The target was bile acid 7-dehydroxylase 1/3 from Pseudomonadota, possibly a single domain of it, with the sequence: MNFQIEGRVAVVTGGSSGIGFETLRLLLAEGARVAFCGRNQDKLDAALAQLREAFPQAEIVAARCDVLDAAQVAQFAAEVTQRFGGVDMLINNAGQGFVADFEQTPREALAA

The starting design was a 75-residue minibinder: RPVLTIRFAIEVEDPDLSAFIVDIRPPDYRPPTDRLVEFAVRVLSRVGGPDFRAEVEDLRVEGGVIRVRVVLRRR

Structure prediction before any mutation:
Amino acid sequence: MNFQIEGRVAVVTGGSSGIGFETLRLLLAEGARVAFCGRNQDKLDAALAQLREAFPQAEIVAARCDVLDAAQVAQFAAEVTQRFGGVDMLINNAGQGFVADFEQTPREALAA
Amino acid sequence: RPVLTIRFAIEVEDPDLSAFIVDIRPPDYRPPTDRLVEFAVRVLSRVGGPDFRAEVEDLRVEGGVIRVRVVLRRR
Repeated sequence: MNFQIEGRVAVVTGGSSGIGFETLRLLLAEGARVAFCGRNQDKLDAALAQLREAFPQAEIVAARCDVLDAAQVAQFAAEVTQRFGGVDMLINNAGQGFVADFEQTPREALAA
Repeated sequence: RPVLTIRFAIEVEDPDLSAFIVDIRPPDYRPPTDRLVEFAVRVLSRVGGPDFRAEVEDLRVEGGVIRVRVVLRRR
């Protein structure tokens, strides 16, 4: 299967949850570099350990981030950019409203 | 740089049926729509596991956004 994902950088919010975690597994199986975040450090650590066991050569960043907190989002984005040079894909999981906050991002910010 | 975004939202959840809305917003270059939909379906199939299959119930392409309704049905 060719999604043109190999070597690309994907960010997954809520990566220790069911949809987010399965998204990470599929992305890593396709050769992507991934970054993921969540609010609970223990769940992040467990998810990261499982992913490294399954994909020992993979490039993975995990960070605690409340996606409703703009400063934490900016810090996470800076870390991803520093480590991977940018972002090609963003996967937002729903069920807590943070997707709606993403859609309210001003267009001028995206153009800058 | 353009960013491909995929958003998963739960629309309906009950004992026999889970329904999801998947919004896919491709960058200026576009991978084929069917490949992007297949990716989303595969994610939801893994979430449902072997007792469920994921089915596309509705697919709309409007203004550069792909919106897919995917249903997990018990096998």

The site combined a target strand, around Met89 to Asn92, with a helix bearing Ile19, Glu22, Thr23, Leu26 and Leu27, and the nearby loop residue Phe3. The binder's first strand paired with the target strand, while its first helix lay against the target helix. All structures and binding effects described here were computed, and none was measured. In each trial, a script mutated the working design, the best binder found up to that point.

## Trial 1: A9G and R42F

Binder Ala9 had no steady target contact, while Arg42, in the helix, rested against target Met1. When A9G and R42F were introduced, predicted binding weakened. Phe42 lay against target Leu26 instead, and contacts along the binder's first strand shifted. Glycine may have loosened that strand, although neither mutation was tested alone.

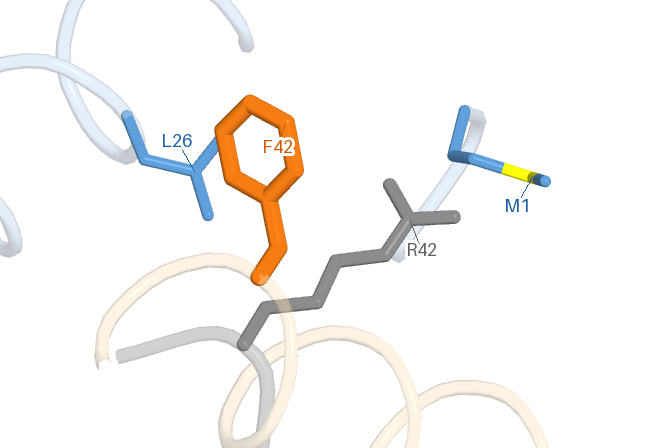
R42F near target Met1 and Leu26, with the old side chain gray, the new one orange and target residues blue. Throughout, dashed lines are the polar contacts of just the one model drawn; some don't hold up in repeat predictions, and the text doesn't count them.

## Trial 2: R7Y, F8M, F39D and R42S

On the binder strand, Arg7 contacted target Val99 and Glu103, and Phe8 contacted target Ile19, Ile91 and Asn92. On the binder helix, Phe39 covered target Phe3, Thr23, Leu26 and Leu27, and Arg42 touched target Met1. The variant replacing all four showed a large loss in predicted affinity and could not be placed reliably. Putting aspartate against a mostly hydrophobic patch was a likely contributor.

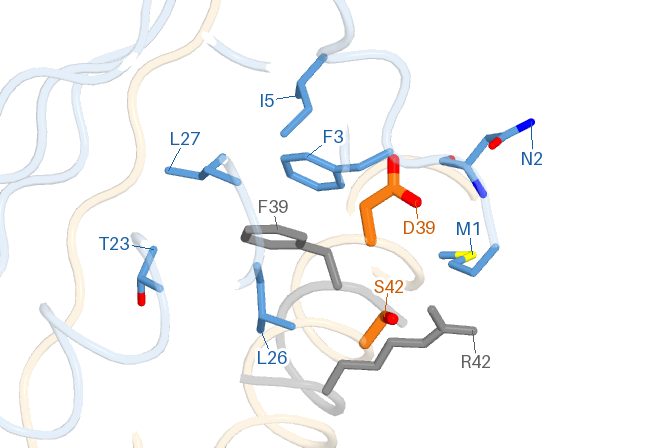
F39D and R42S with target Met1, Phe3, Thr23, Leu26 and Leu27.

## Trial 3: R1Y, F8S, F20Y and V47H

Binder Arg1 had no steady partner, whereas Phe8, Phe20 on the second strand, and Val47 on the helix converged on target Ile19. Under these four mutations, the modelled interface became weaker. Tyr1 reached target Leu110 and His47 met target Gly18 and Ile19, but Ser8 and Tyr20 only grazed the target. Loss of hydrophobic cover over target Ile19 and Ile91 probably outweighed the additions.

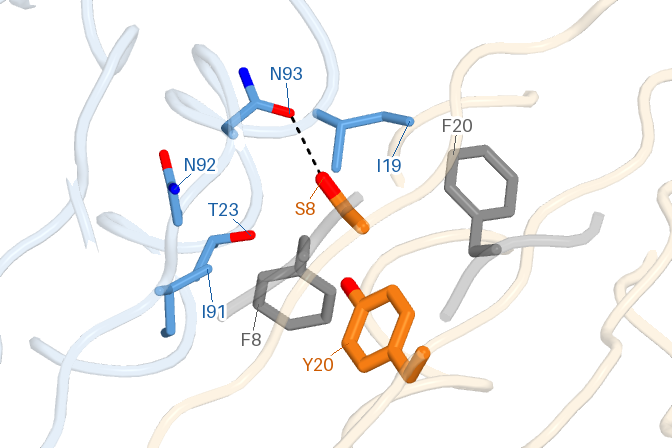
F8S and F20Y with target Ile19, Thr23, Ile91 and Asn92.

## Trial 4: F39K

This mutation changed only binder Phe39, whose ring sat among target Phe3, Thr23, Leu26 and Leu27. F39K was a large loss for predicted binding, leaving no dependable bound arrangement. Despite its long hydrocarbon stem, lysine presumably could neither replace the broad ring nor bury its charge at an acceptable cost.

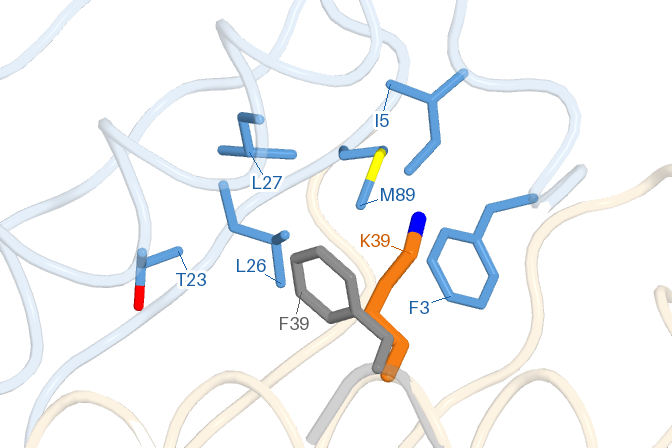
F39K overlaid on the earlier design's pose, near target Phe3, Thr23, Leu26 and Leu27.

## Trial 5: P2G

Binder Pro2, in the loop before the first strand, only brushed target Val87. In the predictions, P2G was an improvement, and it entered the working design. Gly2 lightly touched target Asp88, and binder Arg42 gained a salt bridge to target Glu30. Binder Thr5 lost target Phe102, and binder Arg7 lost target Val99 and Glu103. A freer backbone may have helped the strand settle, but the contacts offered no clear explanation.

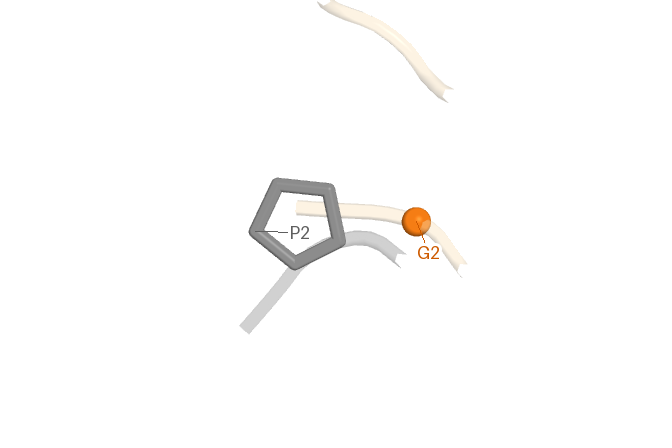
P2G, with no target residue near enough to be drawn.

## Trial 6: V47A and G48A

In the binder helix, Val47 touched target Ile19 and Glu22, while Gly48 made no lasting contact. According to the structural model, V47A with G48A left binding about the same, and the pair was not kept. Ala47 still reached target Ile19, suggesting that a methyl group sufficed there.

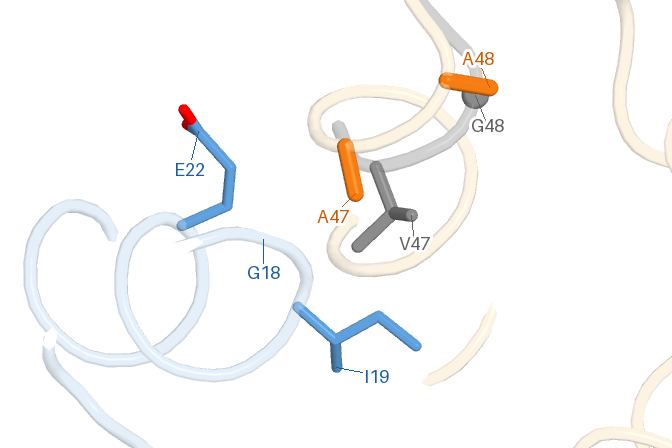
V47A and G48A with target Gly18, Ile19 and Glu22.

## Trial 7: T5R

Thr5, on the binder's pairing strand, now rested against target Val99. When T5R was introduced, computed binding weakened. Arg5 packed against target Leu90 and formed a salt bridge with target Glu103, so its contacts did not explain the loss. Possibly the ion pair failed to repay the cost of desolvating and ordering a long side chain.

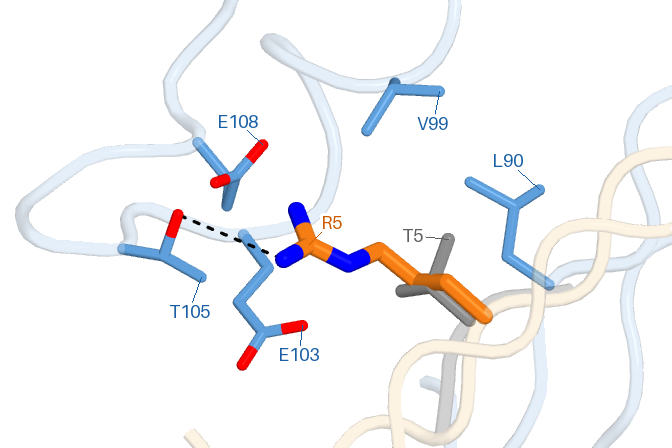
T5R with target Leu90, Val99 and Glu103.

## Trial 8: R7N, V43A, V47A and E55S

Binder Arg7 grazed target Asn92, Val43 touched target Thr23 and Leu26, and Val47 touched target Ile19 and Glu22. Glu55, on the binder's third strand, had no steady partner. The variant showed a gain in predicted affinity, and all four mutations were carried forward.

Asn7 hydrogen-bonded to target Asn92, as did the backbone of binder Phe8. Ala43 kept contact with target Thr23, and Ala47 with target Ile19. A short polar residue on the strand and a closer-fitting helix were both plausible causes, but their contributions could not be separated.

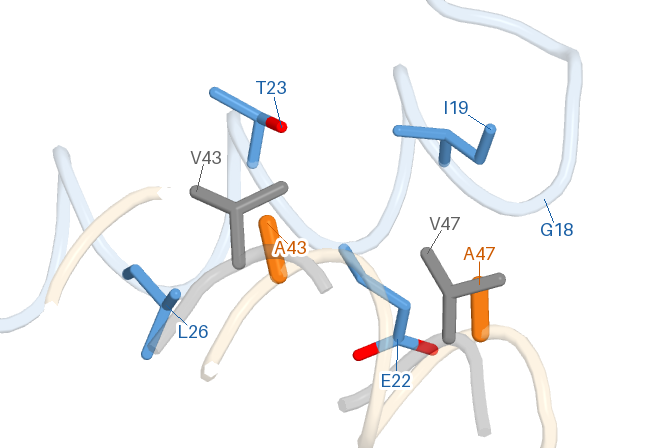
V43A and V47A with target Ile19, Glu22, Thr23 and Leu26.

## Trial 9: R35A

Arg35, in the binder helix, leaned on target Phe3. Under R35A, the modelled interface became neither clearly stronger nor weaker, and the working design kept arginine. Ala35 touched target Asn2 instead, suggesting that the long side chain contributed little.

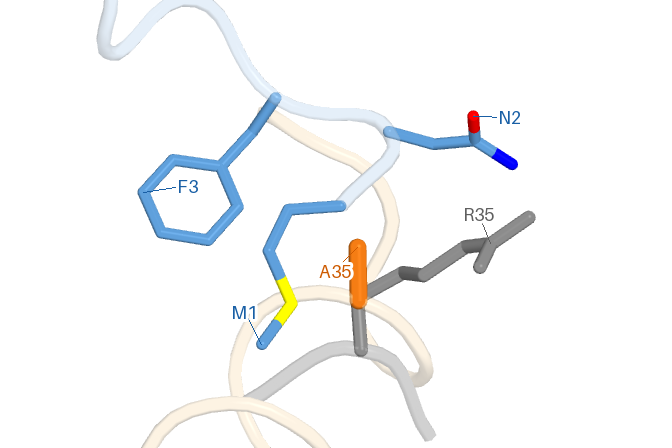
R35A with target Met1, Asn2 and Phe3.

## Trial 10: N7D and D28N

Binder Asn7 hydrogen-bonded to target Asn92, while the binder loop residue Asp28 had no steady contact. N7D with D28N was a gain for predicted binding, and both joined the working design. Asp7 kept the hydrogen bond and also packed against target Asn92, whereas Asn28 remained without a partner. A carboxylate is a good acceptor for an amide hydrogen bond, which may have helped, although an indirect effect of D28N remained possible.

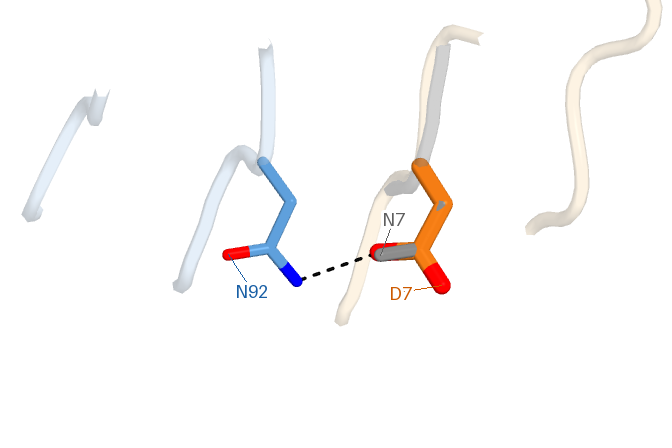
N7D beside target Asn92, with the old binder overlaid on the new pose.

## Trial 11: R1L and E13V

Neither Arg1 at the binder's terminus nor Glu13 in its first strand consistently touched the target. R1L with E13V amounted to a neutral change in predicted binding and was not retained. The new side chains also found no partners, so their added hydrophobicity probably went unused.

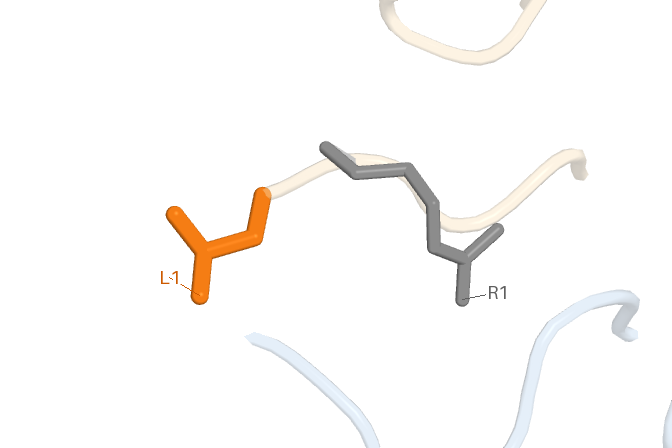
R1L, with the old binder overlaid on the new pose and no target residue close enough to draw.

## Trial 12: F8Y, A9S, Y29F and P32R

Binder Phe8 packed against target Ile19 and Ile91, and the binder loop residue Tyr29 against target Arg8. Binder Ala9 and Pro32 had no steady contacts. According to the model, these mutations greatly decreased binding, and no reliable complex emerged. A hydroxyl near the target isoleucines may have been costly, but the damage could not be assigned to one mutation.

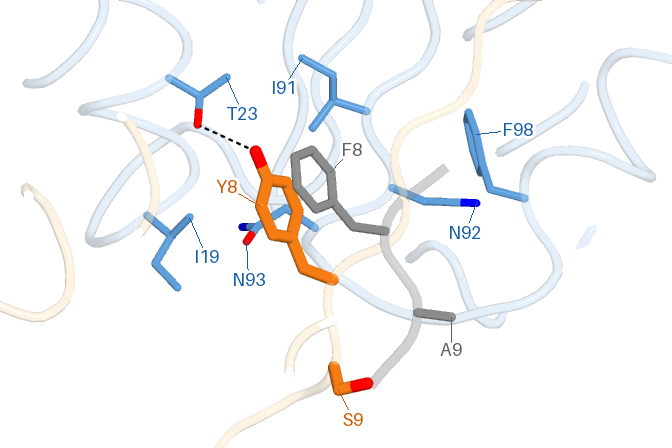
F8Y and A9S with target Ile19, Ile91, Asn92 and Asn93.

## Trial 13: I10T, F39H, A43E and A47L

Binder Ile10 made no steady contact. Along the binder helix, Phe39 filled its patch, now including target Ile5, while Ala43 faced target Thr23 and Ala47 faced target Ile19. When the four mutations were introduced, predicted binding weakened sharply, and the binder's placement became uncertain. Added polarity at positions 39 and 43, perhaps with crowding, probably disrupted the helix's packing face.

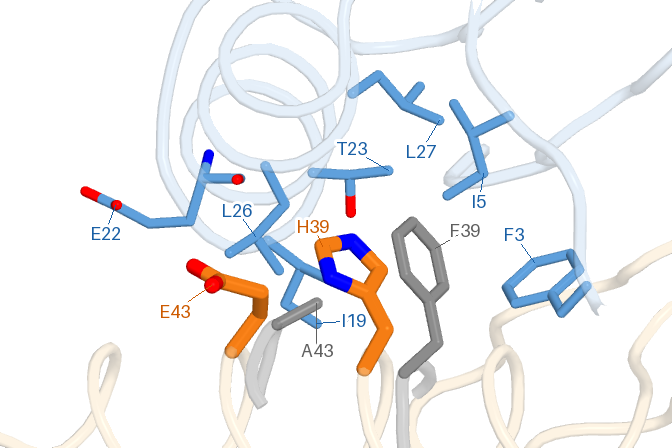
F39H and A43E overlaid on the earlier design's pose, near target Phe3, Thr23, Leu26 and Leu27.

## Trial 14: F20Y and A43K

Binder Phe20 touched target Ile19, and binder Ala43 sat against target Thr23. The variant carrying F20Y and A43K showed a large loss in computed affinity. Tyr20 kept its partner, but Lys43 lay against target Leu26. Binder Phe39 lost target Thr23, and binder Arg46 lost both its packing and its salt bridge with target Glu22. These neighboring losses suggested that lysine was too large to fit between the helices, though Tyr20 may have contributed.

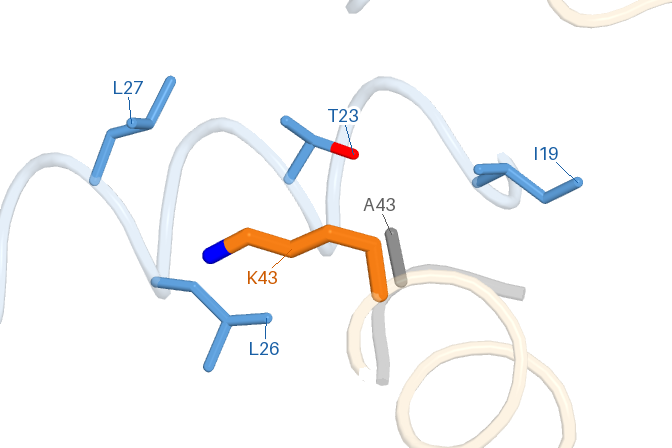
A43K with target Ile19, Thr23, Leu26 and Leu27.

## Trial 15: F8W and F39L

Binder Phe8 bridged target Ile19 and Ile91, while binder Phe39 spanned target Phe3, Ile5, Thr23, Leu26 and Leu27. Under F8W and F39L, the predicted interface became much weaker. Trp8 preserved the old contacts and added target Asn93, but Leu39 reached only target Leu26. Hydrophobicity alone therefore seemed insufficient at position 39, although strain from the larger Trp8 could not be excluded.

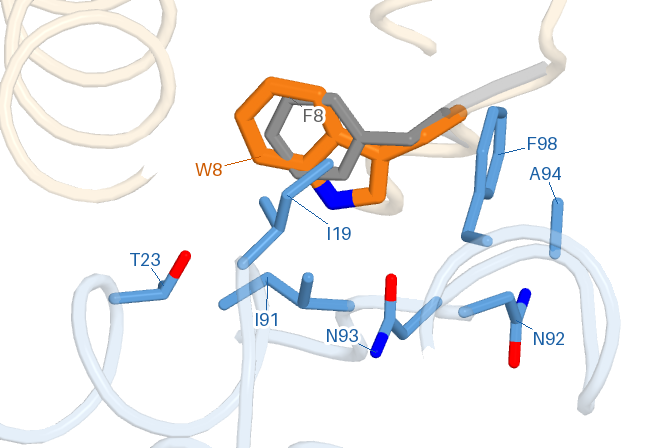
F8W near target Ile19, Ile91 and Asn93, with the old binder overlaid on the new pose.

## Trial 16: R1E and D7P

Binder Arg1 had no steady partner, and binder Asp7 hydrogen-bonded to target Asn92. R1E with D7P was a large loss for modelled binding. Pro7 only skimmed target Asp101, and the binder shifted: its Leu4 lost a backbone hydrogen bond to target Asp88, while its Ile21 gained one to target Asn92. Proline restricts the backbone and lacks an amide hydrogen, so it probably distorted the pairing strand.

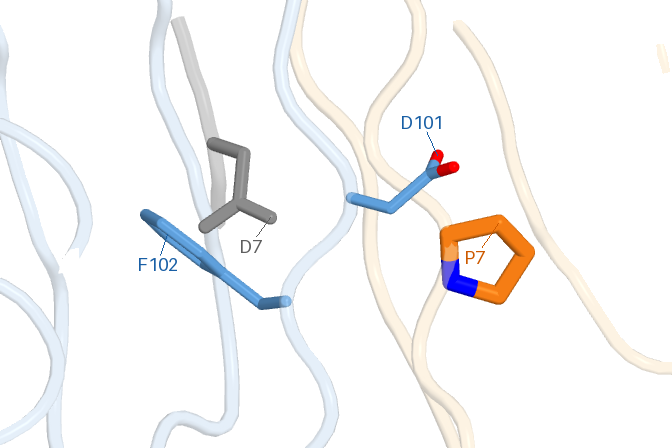
D7P near target Asp101 and Phe102, with the old binder overlaid on the new pose.

## Trial 17: R35A

In the current working design, Arg35 made only glancing contact with target Asn2 and Phe3. R35A was again predicted to be a neutral change and was not adopted. Ala35 packed against both target residues, supporting the inference that this position did not need a charge.

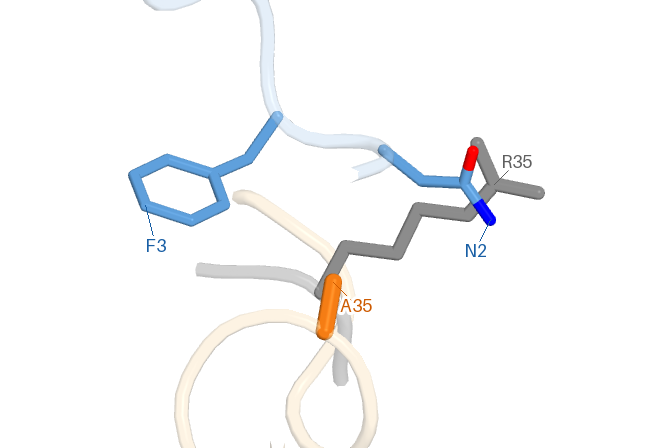
R35A with target Asn2 and Phe3.

## Trial 18: F8Y and F20V

Binder Phe8 and Phe20 shared target Ile19, with Phe8 also contacting target Ile91 and Asn92. According to the model, F8Y with F20V decreased binding. Tyr8 kept those contacts and added target Asn93, whereas Val20 no longer touched the target steadily. Valine was probably too short to cover target Ile19, though the tyrosine hydroxyl may also have carried a cost.

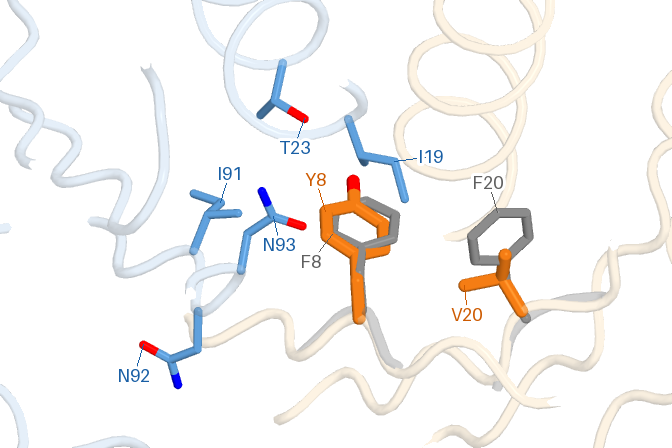
F8Y and F20V near target Ile19, Ile91 and Asn93, with the old binder overlaid on the new pose.

## The final design and what the target favored

The best design came from trial 10 and was predicted to bind far better than the start. It carried P2G, R7D, D28N, V43A, V47A and E55S, giving the sequence: RGVLTIDFAIEVEDPDLSAFIVDIRPPNYRPPTDRLVEFAVRALSRAGGPDFRASVEDLRVEGGVIRVRVVLRRR

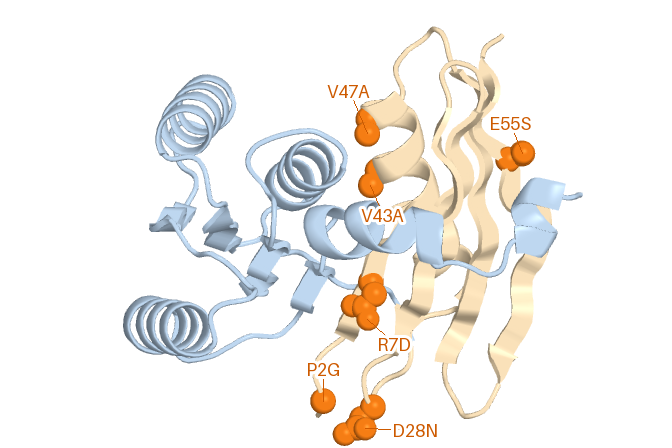
The final complex, with the target pale blue, the binder pale orange and side chains that differ from the start as orange spheres.

The predictions favored a regular binder strand, with the backbones of Leu4, Ile6 and Phe8 hydrogen-bonded to target Asp88, Leu90 and Asn92. Glycine was preferred to proline at position 2, and a short polar side chain at position 7, facing target Asn92, featured in two improvements.

They also favored phenylalanine at binder position 39, spanning the patch from target Phe3 to Leu27, and at positions 8 and 20 around target Ile19. The evidence was firmest at 39, since the other two were changed only in combination. Alanine suited helix positions 43 and 47, beside the salt bridge from binder Arg46 to target Glu22, while positions 1, 13 and 35 tolerated change.

The predictions argued against charged or smaller residues at position 39, long charged residues at 43, arginine at 5, proline within the pairing strand, and shrinking the side chains at 8 or 20. New contacts at the margins did not make up for lost packing at the center.